Designing a minibinder against a ComF family protein

The target was a ComF family protein from Atopococcus tabaci, or possibly one domain of it.

Target sequence: MKWKKQYPHKDFSHTALYVYEGLFREWLQAYKFKGDYRLASFFRSDLRQAIRSLKPIDIIIPIPVSEASLRKRGFNQVEGLLEAASIPFLPVLEHIGRGKKQSEKKRAERLNSPQPFQIKEAFKEKIKNKRVLIVDDVYTTGRTIFHAREVLEKEKTAQIQTLTLAR

Starting binder, 64 residues: SEARRRRLLRSLRRQERAGRRYVAEFEREVEAGEVISREDVEAYLAVRRFLERNREKILRKLAQ

Co-folded model of the target and the binder:
């Protein structure tokens, strides 16, 4: 697999608060899939404490939602968690627009797992030499986190940490 | 494995504490006379059910 070849030591440091079991599964169904955004504060104390226990962070970067997910759900579930916990963040990443750039398509089409993210132009200078934290709700295969890391590494960030609520 | 079982139990107990904080906060808001919407009550009741099922899972894992 391509991403494993780029990172021959399979595990970079990742922090998850919970095992993807029990109450978390039911909470996630209600919050993310039924859209009960009042539940965004449910884990706020643990989220704040987890972030405080990490190495120093300059910028927190949520994983973006796709346009399709935004239309269906109406909000970015990761930003909702950060907002409910009063945690400042910058929405640095966005999904690559489909069908617009010929050269990017050709390069992406050669990969079994094409890069879905890009850095918004307005943030490229702001993240250079910064210690960043990537935040998502669940770590499954690690592909989302890998792609976000890859894009941010190319922009010469100083350090990248990653956090999800569950794994 | 025993390490995996202990990790799961720690996680379930942390989740239980989060749910109890949510419930306690809601009940304080009610006691204070704050405006409570129907949707707030529905979320509260859902959290109560999450807590019940989570406690049952904890007890089953402890019995193993």
């Amino acid at each position: 697999m391509k991403w494993k070849k780029q990172y021959p030591h399979k595990d970079f440091s990742h922090t998850a608060l919970y095992v993807y079991e029990g109450l978390f599964r039911e909470w996630l169904q209600a919050y993310k899939f039924k859209g009960d955004y009042r539940l965004a504060s449910f884990f706020r104390s643990d989220l704040r404490q987890a972030i405080r226990s990490l190495k120093p962070i300059d910028i927190i970067i949520p994983i973006p939602v796709s346009e399709a997910s935004l239309r269906k759900r109406g909000f970015n579930q990761v930003e909702g968690l950060l907002e409910a916990a009063s945690i400042p963040f910058l929405p640095v990443l966005e999904h690559i627009g489909r069908g617009k750039k010929q050269s990017e398509k050709k390069r992406a089409e050669r990969l079994n797992s094409p890069q879905p993210f890009q850095i918004k132009e307005a943030f490229k200078e702001k993240i250079k030499n910064k210690r960043v934290l990537i935040v998502d709700d669940v770590y499954t295969t690690g592909r989302t986190i890998f792609h976000a890391r890859e894009v941010l590494e190319k922009e010469k960030t100083a350090q990248i940490q990653t956090l999800t609520l569950a794994r | 494995s025993e390490a995996r079982r202990r990790r799961l139990l720690r996680s379930l107990r942390r989740q239980e504490r989060a749910g109890r904080r949510y419930v306690a906060e809601f009940e304080r808001e009610v006691e204070a006379g704050e405006v409570i919407s129907r949707e707030d009550v529905e979320a509260y009741l859902a959290v109560r059910r999450f807590l019940e099922r989570n406690r049952e899972k904890i007890l089953r894992k402890l019995a193993q």

The site comprised the target's loop around L17 to G22, its loop residue D36, and helical residues from L23 to D46. Hydrophobic side chains such as L23, W27 and F42 lay among charged ones such as E26, R38 and R44, and two binder helices faced them. All structures and effects described here are model predictions, plausible but untested by experiment.

Variant 1. Changing F to A at position 50 and N to H at position 54, both in the binder's second helix, likely made binding neither tighter nor looser. F50 had packed against target L23, E26 and W27, whereas alanine only grazed L23 and E26. Histidine kept asparagine's hydrogen bond to the target L23 backbone. The starting design remained the current lead.

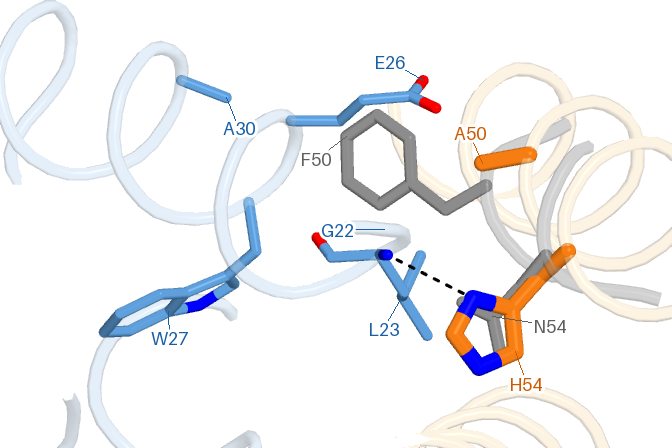
F to A at position 50 and N to H at position 54 near target L23, E26 and W27, with old side chains gray, new ones orange and target residues blue. Throughout, dashed lines are the polar contacts of just the one model drawn; only those that persist from model to model count as bonds in the text.

Variant 2. With I to V at position 36 and K to Y at position 57, the binder was predicted to be better than the current lead. Loop position 36 made no lasting target contact either way. At 57, a salt bridge to target E21 became a hydrogen bond, and the ring settled against target G22, whose lack of a side chain may have left room. Both substitutions were carried forward.

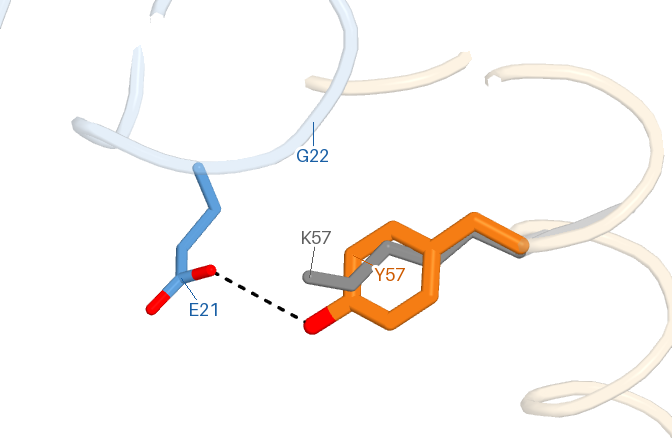
K to Y at position 57, beside target E21 and G22.

Variant 3. The variant with R to H at position 14 and S to Y at position 37 was predicted to bind worse. In the first helix, histidine still touched target Y18 but lost arginine's hydrogen bond to the target L17 backbone. Loop position 37 lost its faint contact with target R38. Neither substitution was kept.

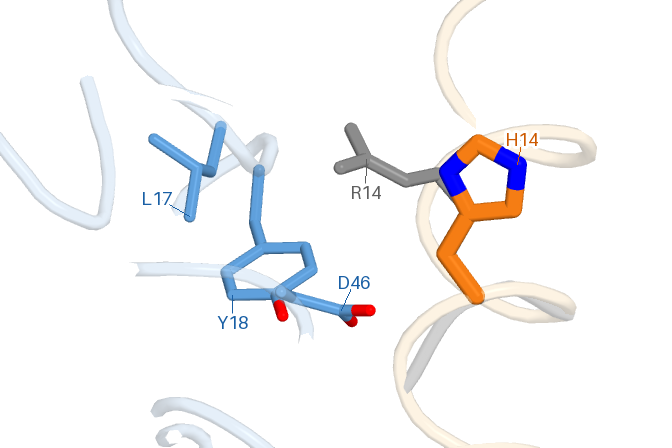
R to H at position 14, near target L17, Y18 and D46.

Variant 4. For L to A at position 12, R to L at position 21 and R to N at position 53, the prediction was weakened binding. Positions 12 and 21 had only brushed the target. Asparagine at 53 replaced a salt bridge to target E26 with a hydrogen bond, perhaps a poorer match for that carboxylate. The current lead stood.

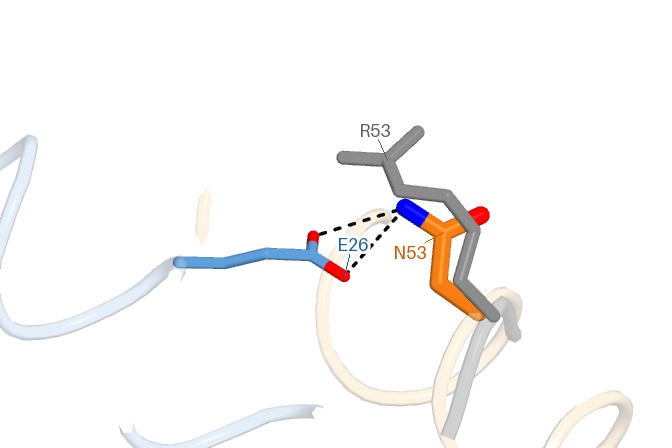
R to N at position 53, facing target E26.

Variant 5. Changing Y to F at position 22 and F to A at position 50 likely made a tighter binder. Without its hydroxyl, residue 22 lost a hydrogen bond to the target R38 backbone and packed against target R38 and F42. A50 touched target L23 and E26 but not W27. These contacts did not readily explain the gain. The pair joined the current lead.

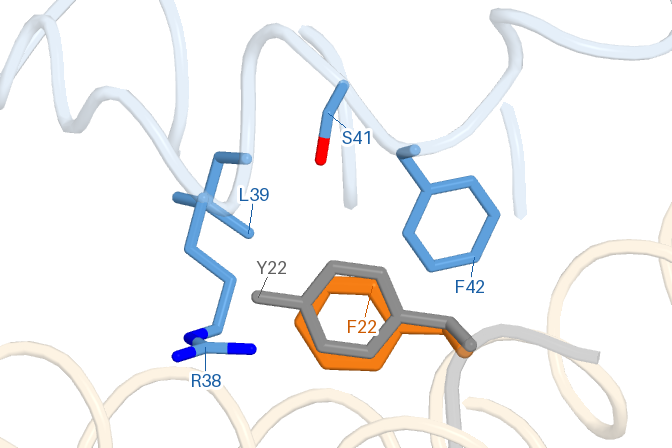
Y to F at position 22, among target R38, L39 and F42.

Variant 6. With E to Y at position 29 and A to E at position 50, the binder was predicted to be far worse, and it could not be placed reliably. E29 had formed a salt bridge with target R38, which tyrosine cannot do. Glutamate at 50 would also have put a charge beside the target's hydrophobic L23 and acidic E26. Both were dropped.

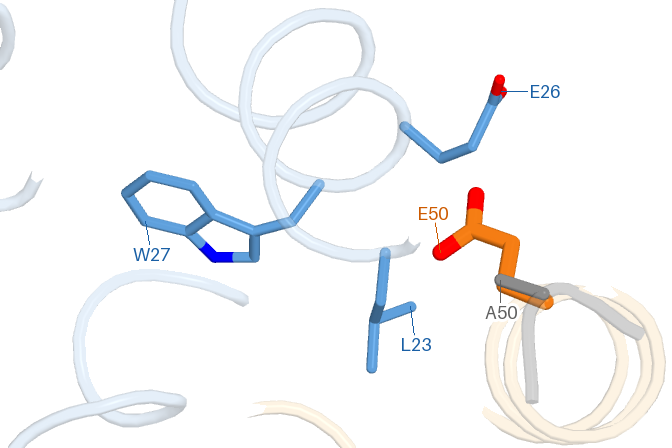
A to E at position 50, near target L23, E26 and W27.

Variant 7. The variant with S to A at position 11 and Y to H at position 57 was predicted to bind far worse. No dependable bound structure emerged, and it was discarded. S11 had hydrogen-bonded to the target V19 backbone, probably through the hydroxyl that alanine lacks, while Y57 had covered target G22.

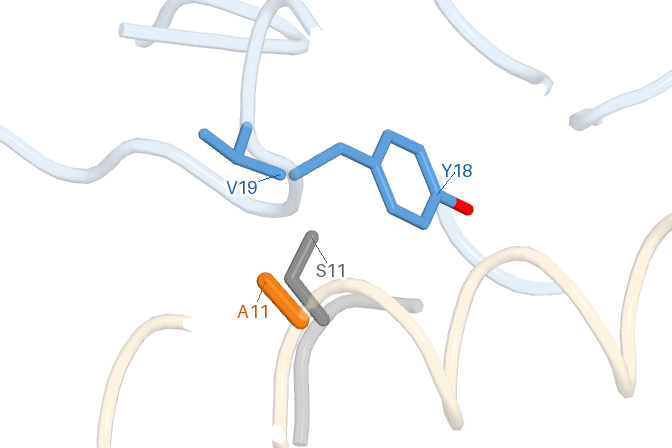
S to A at position 11, beside target Y18 and V19.

Variant 8. For S to A at position 11 and A to G at position 50, the forecast was greatly weakened binding. A11 still packed against target Y18 and V19 but made no hydrogen bond, and binder Q15 lost its bonds to the target L23 and F24 backbone. Glycine hardly reached the target and may have destabilized the second helix. Both rejected variants containing A11 pointed to the serine, though neither isolated it.

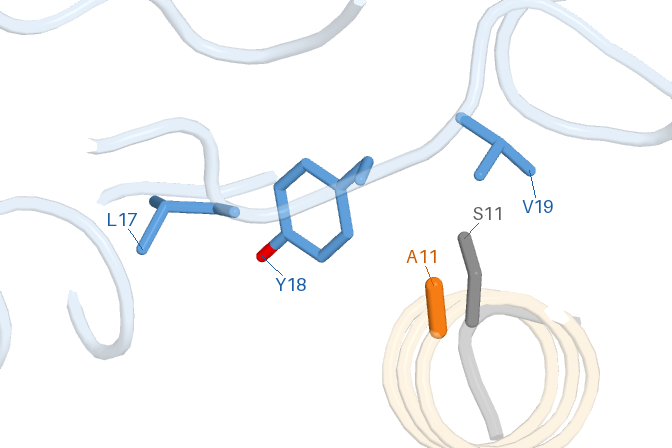
S to A at position 11, near target L17, Y18 and V19.

Variant 9. Changing D to T at position 40 and V to D at position 47 likely made a far looser binder, whose position on the target was uncertain. D40 had paired with target R38, and V47 had packed against target F42. Removing a salt bridge and forcing a carboxylate against an aromatic face could each have been costly. The current lead was retained.

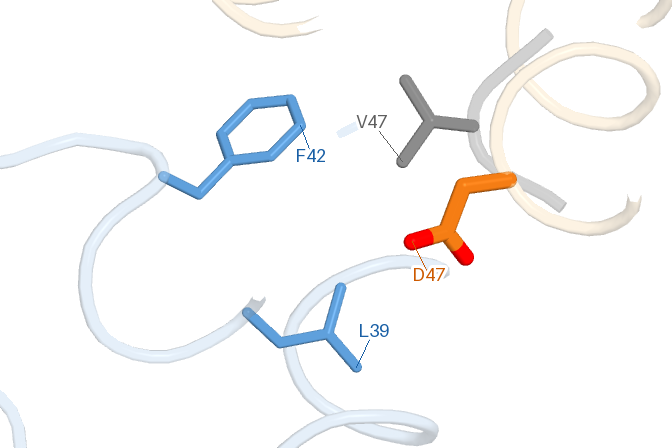
V to D at position 47 near target L39 and F42, with the variant laid onto the earlier design's pose.

Variant 10. With E to D at position 29, E to Q at position 39 and R to M at position 53, the binder was predicted to be worse. D29 kept the salt bridge to target R38, and Q39 added hydrogen bonds to target D36 and the G35 backbone. Methionine, however, gave up the salt bridge to target E26, echoing variant 4. None was kept.

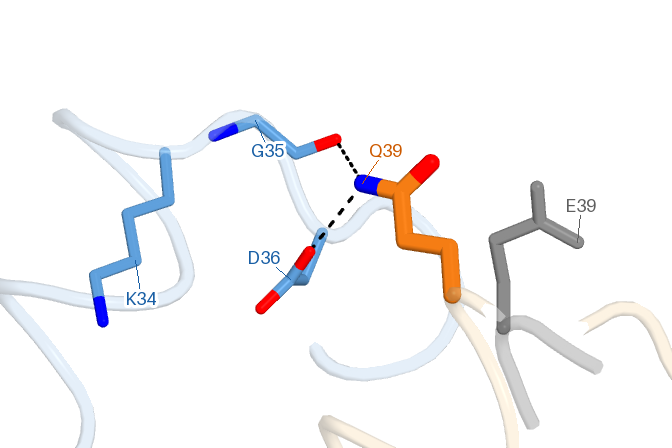
E to Q at position 39, beside target K34, G35 and D36.

Variant 11. The variant with L to F at position 12 and F to W at position 22 was predicted to bind about as well. F12 rested on target E21 and G22, and tryptophan added contact with target L39 and a hydrogen bond to the R38 backbone. Binder L8 and S11 lost some packing, possibly offsetting this. The current lead did not change.

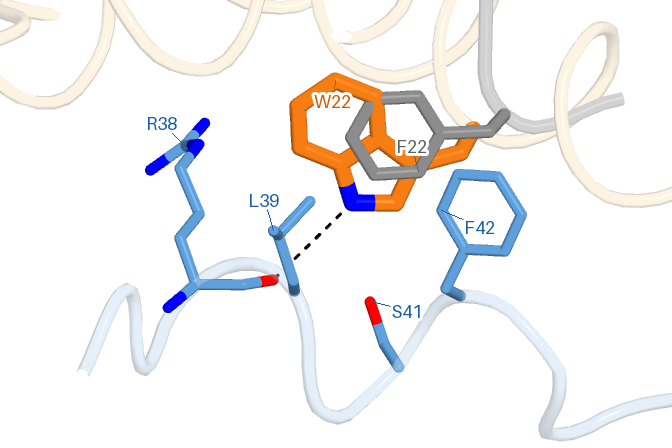
F to W at position 22, among target R38, L39 and F42.

Variant 12. For Q to N at position 15, E to R at position 39 and A to F at position 46, the prediction was improved binding. The shorter N15 gave up glutamine's backbone hydrogen bonds and nestled against target L23, F24 and F43. R39 brought a complementary charge to target D36, although it only packed there. F46 reached target E26, W27 and A30 where alanine had made no steady contact, plausibly burying more hydrophobic surface. All three were carried forward.

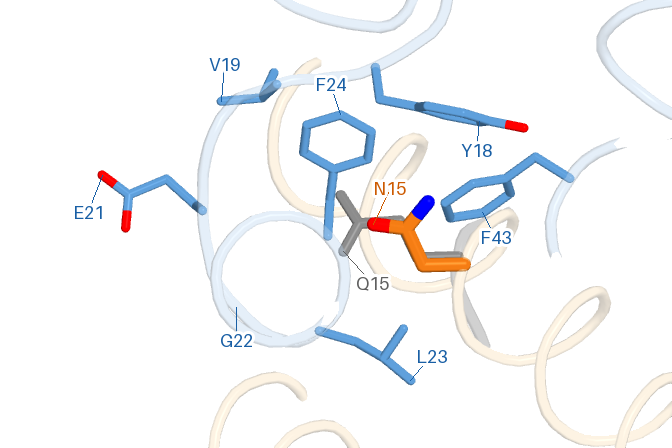
Q to N at position 15, near target Y18, L23, F24 and F43.

Variant 13. Changing R to M at position 7 and E to R at position 29 likely left binding unchanged. Either residue at 7 merely skimmed target V19. Position 29 lost its salt bridge to target R38, so that pairing appeared dispensable here, which cast more suspicion on E50 in variant 6. Neither was adopted.

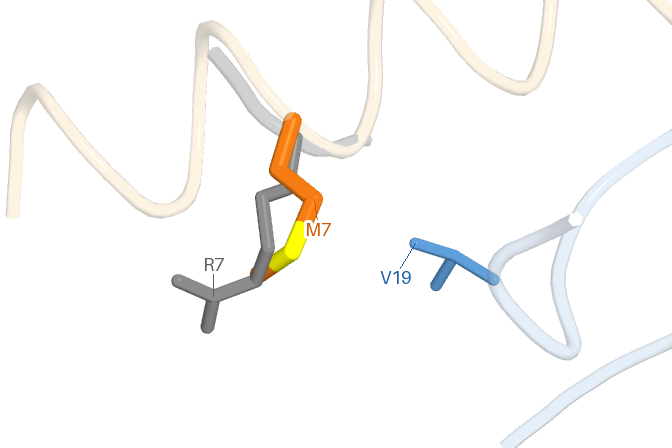
R to M at position 7, beside target V19.

Variant 14. With R to Y at position 7, R to M at position 14 and R to S at position 39, the binder was predicted to match the current lead, which stayed. Y7 packed against target V19, while S39 largely withdrew from target D36. M14 kept contact with target Y18 but lost the L17 backbone bond, so that same loss may not explain variant 3.

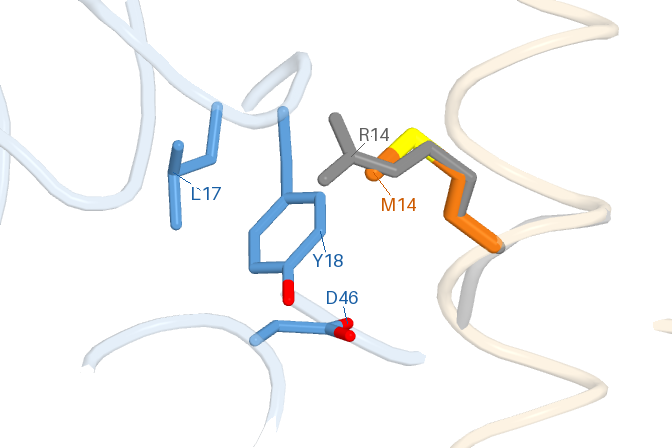
R to M at position 14, near target L17, Y18 and D46.

Variant 15. The variant with E to H at position 25 and L to F at position 51 was predicted to bind far worse. E25 had formed a salt bridge with target R44, and L51 had packed against target L23. Neither replacement held a target contact, perhaps because histidine lacked the negative charge and the ring fitted poorly. Both were rejected.

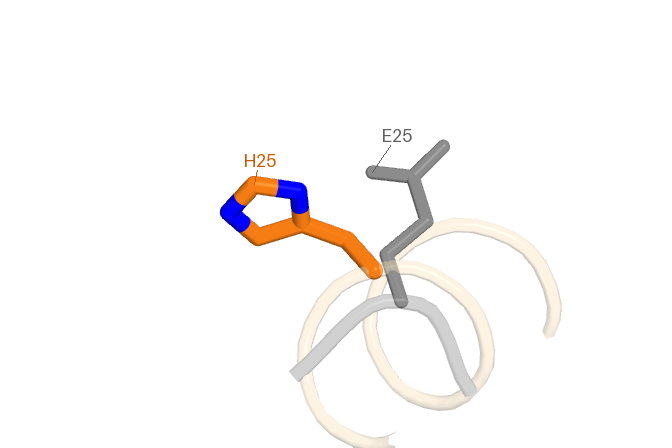
E to H at position 25, with the old binder laid onto the new pose and no target residue close enough to draw.

Variant 16. For N to Q at position 15, F to A at position 46 and Y to K at position 57, the call was weaker predicted binding. These reversions restored Q15's hydrogen bonds to the target backbone and K57's salt bridge to target E21, but removed packing against target W27, A30 and G22. The polar gains apparently did not compensate, and the current lead stood.

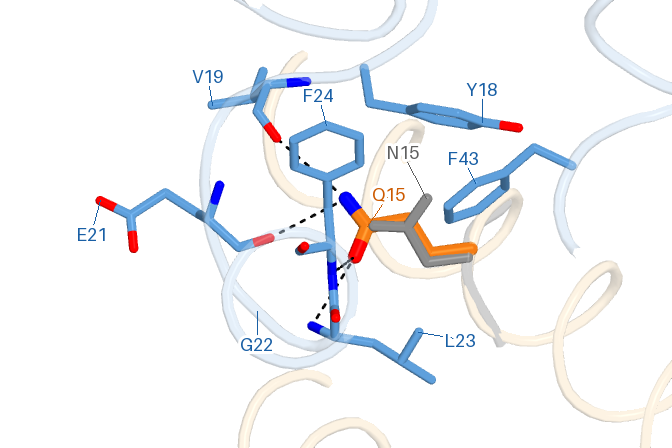
N to Q at position 15, near target V19, E21, L23 and F24.

The best design overall was variant 12, which also carried the substitutions of variants 2 and 5. It was predicted to bind far better than the start, with a confidently modelled interface.

Final sequence: SEARRRRLLRSLRRNERAGRRFVAEFEREVEAGEVVSRRDVEAYLFVRRALERNREYILRKLAQ

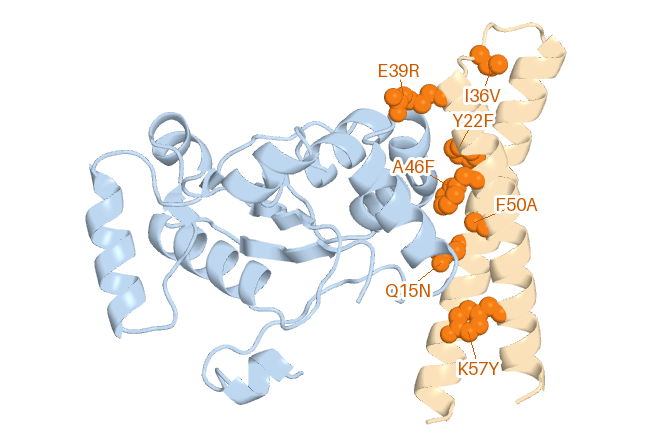
The final complex, with the target pale blue, the binder pale orange and side chains that differ from the start shown as orange spheres.

Because substitutions came in groups, each position's role remained an inference. The predictions favored hydrophobic packing across the site: binder F22 and V47 on target F42, L51 on target L23, F46 on target W27 and A30, and Y57 over target G22, with alanine sufficient at 50. They also favored a compact amide at 15 and specific polar partners: binder S11 for the target V19 backbone, E25 for target R44, and R53 for target E26. Binder positions 7 and 29 appeared more tolerant. The changes to avoid, on these predictions, were acids at 47 or 50, glycine at 50, a bulky ring at 51, and loss of the hydroxyl at 11 or the charges at 25 and 53.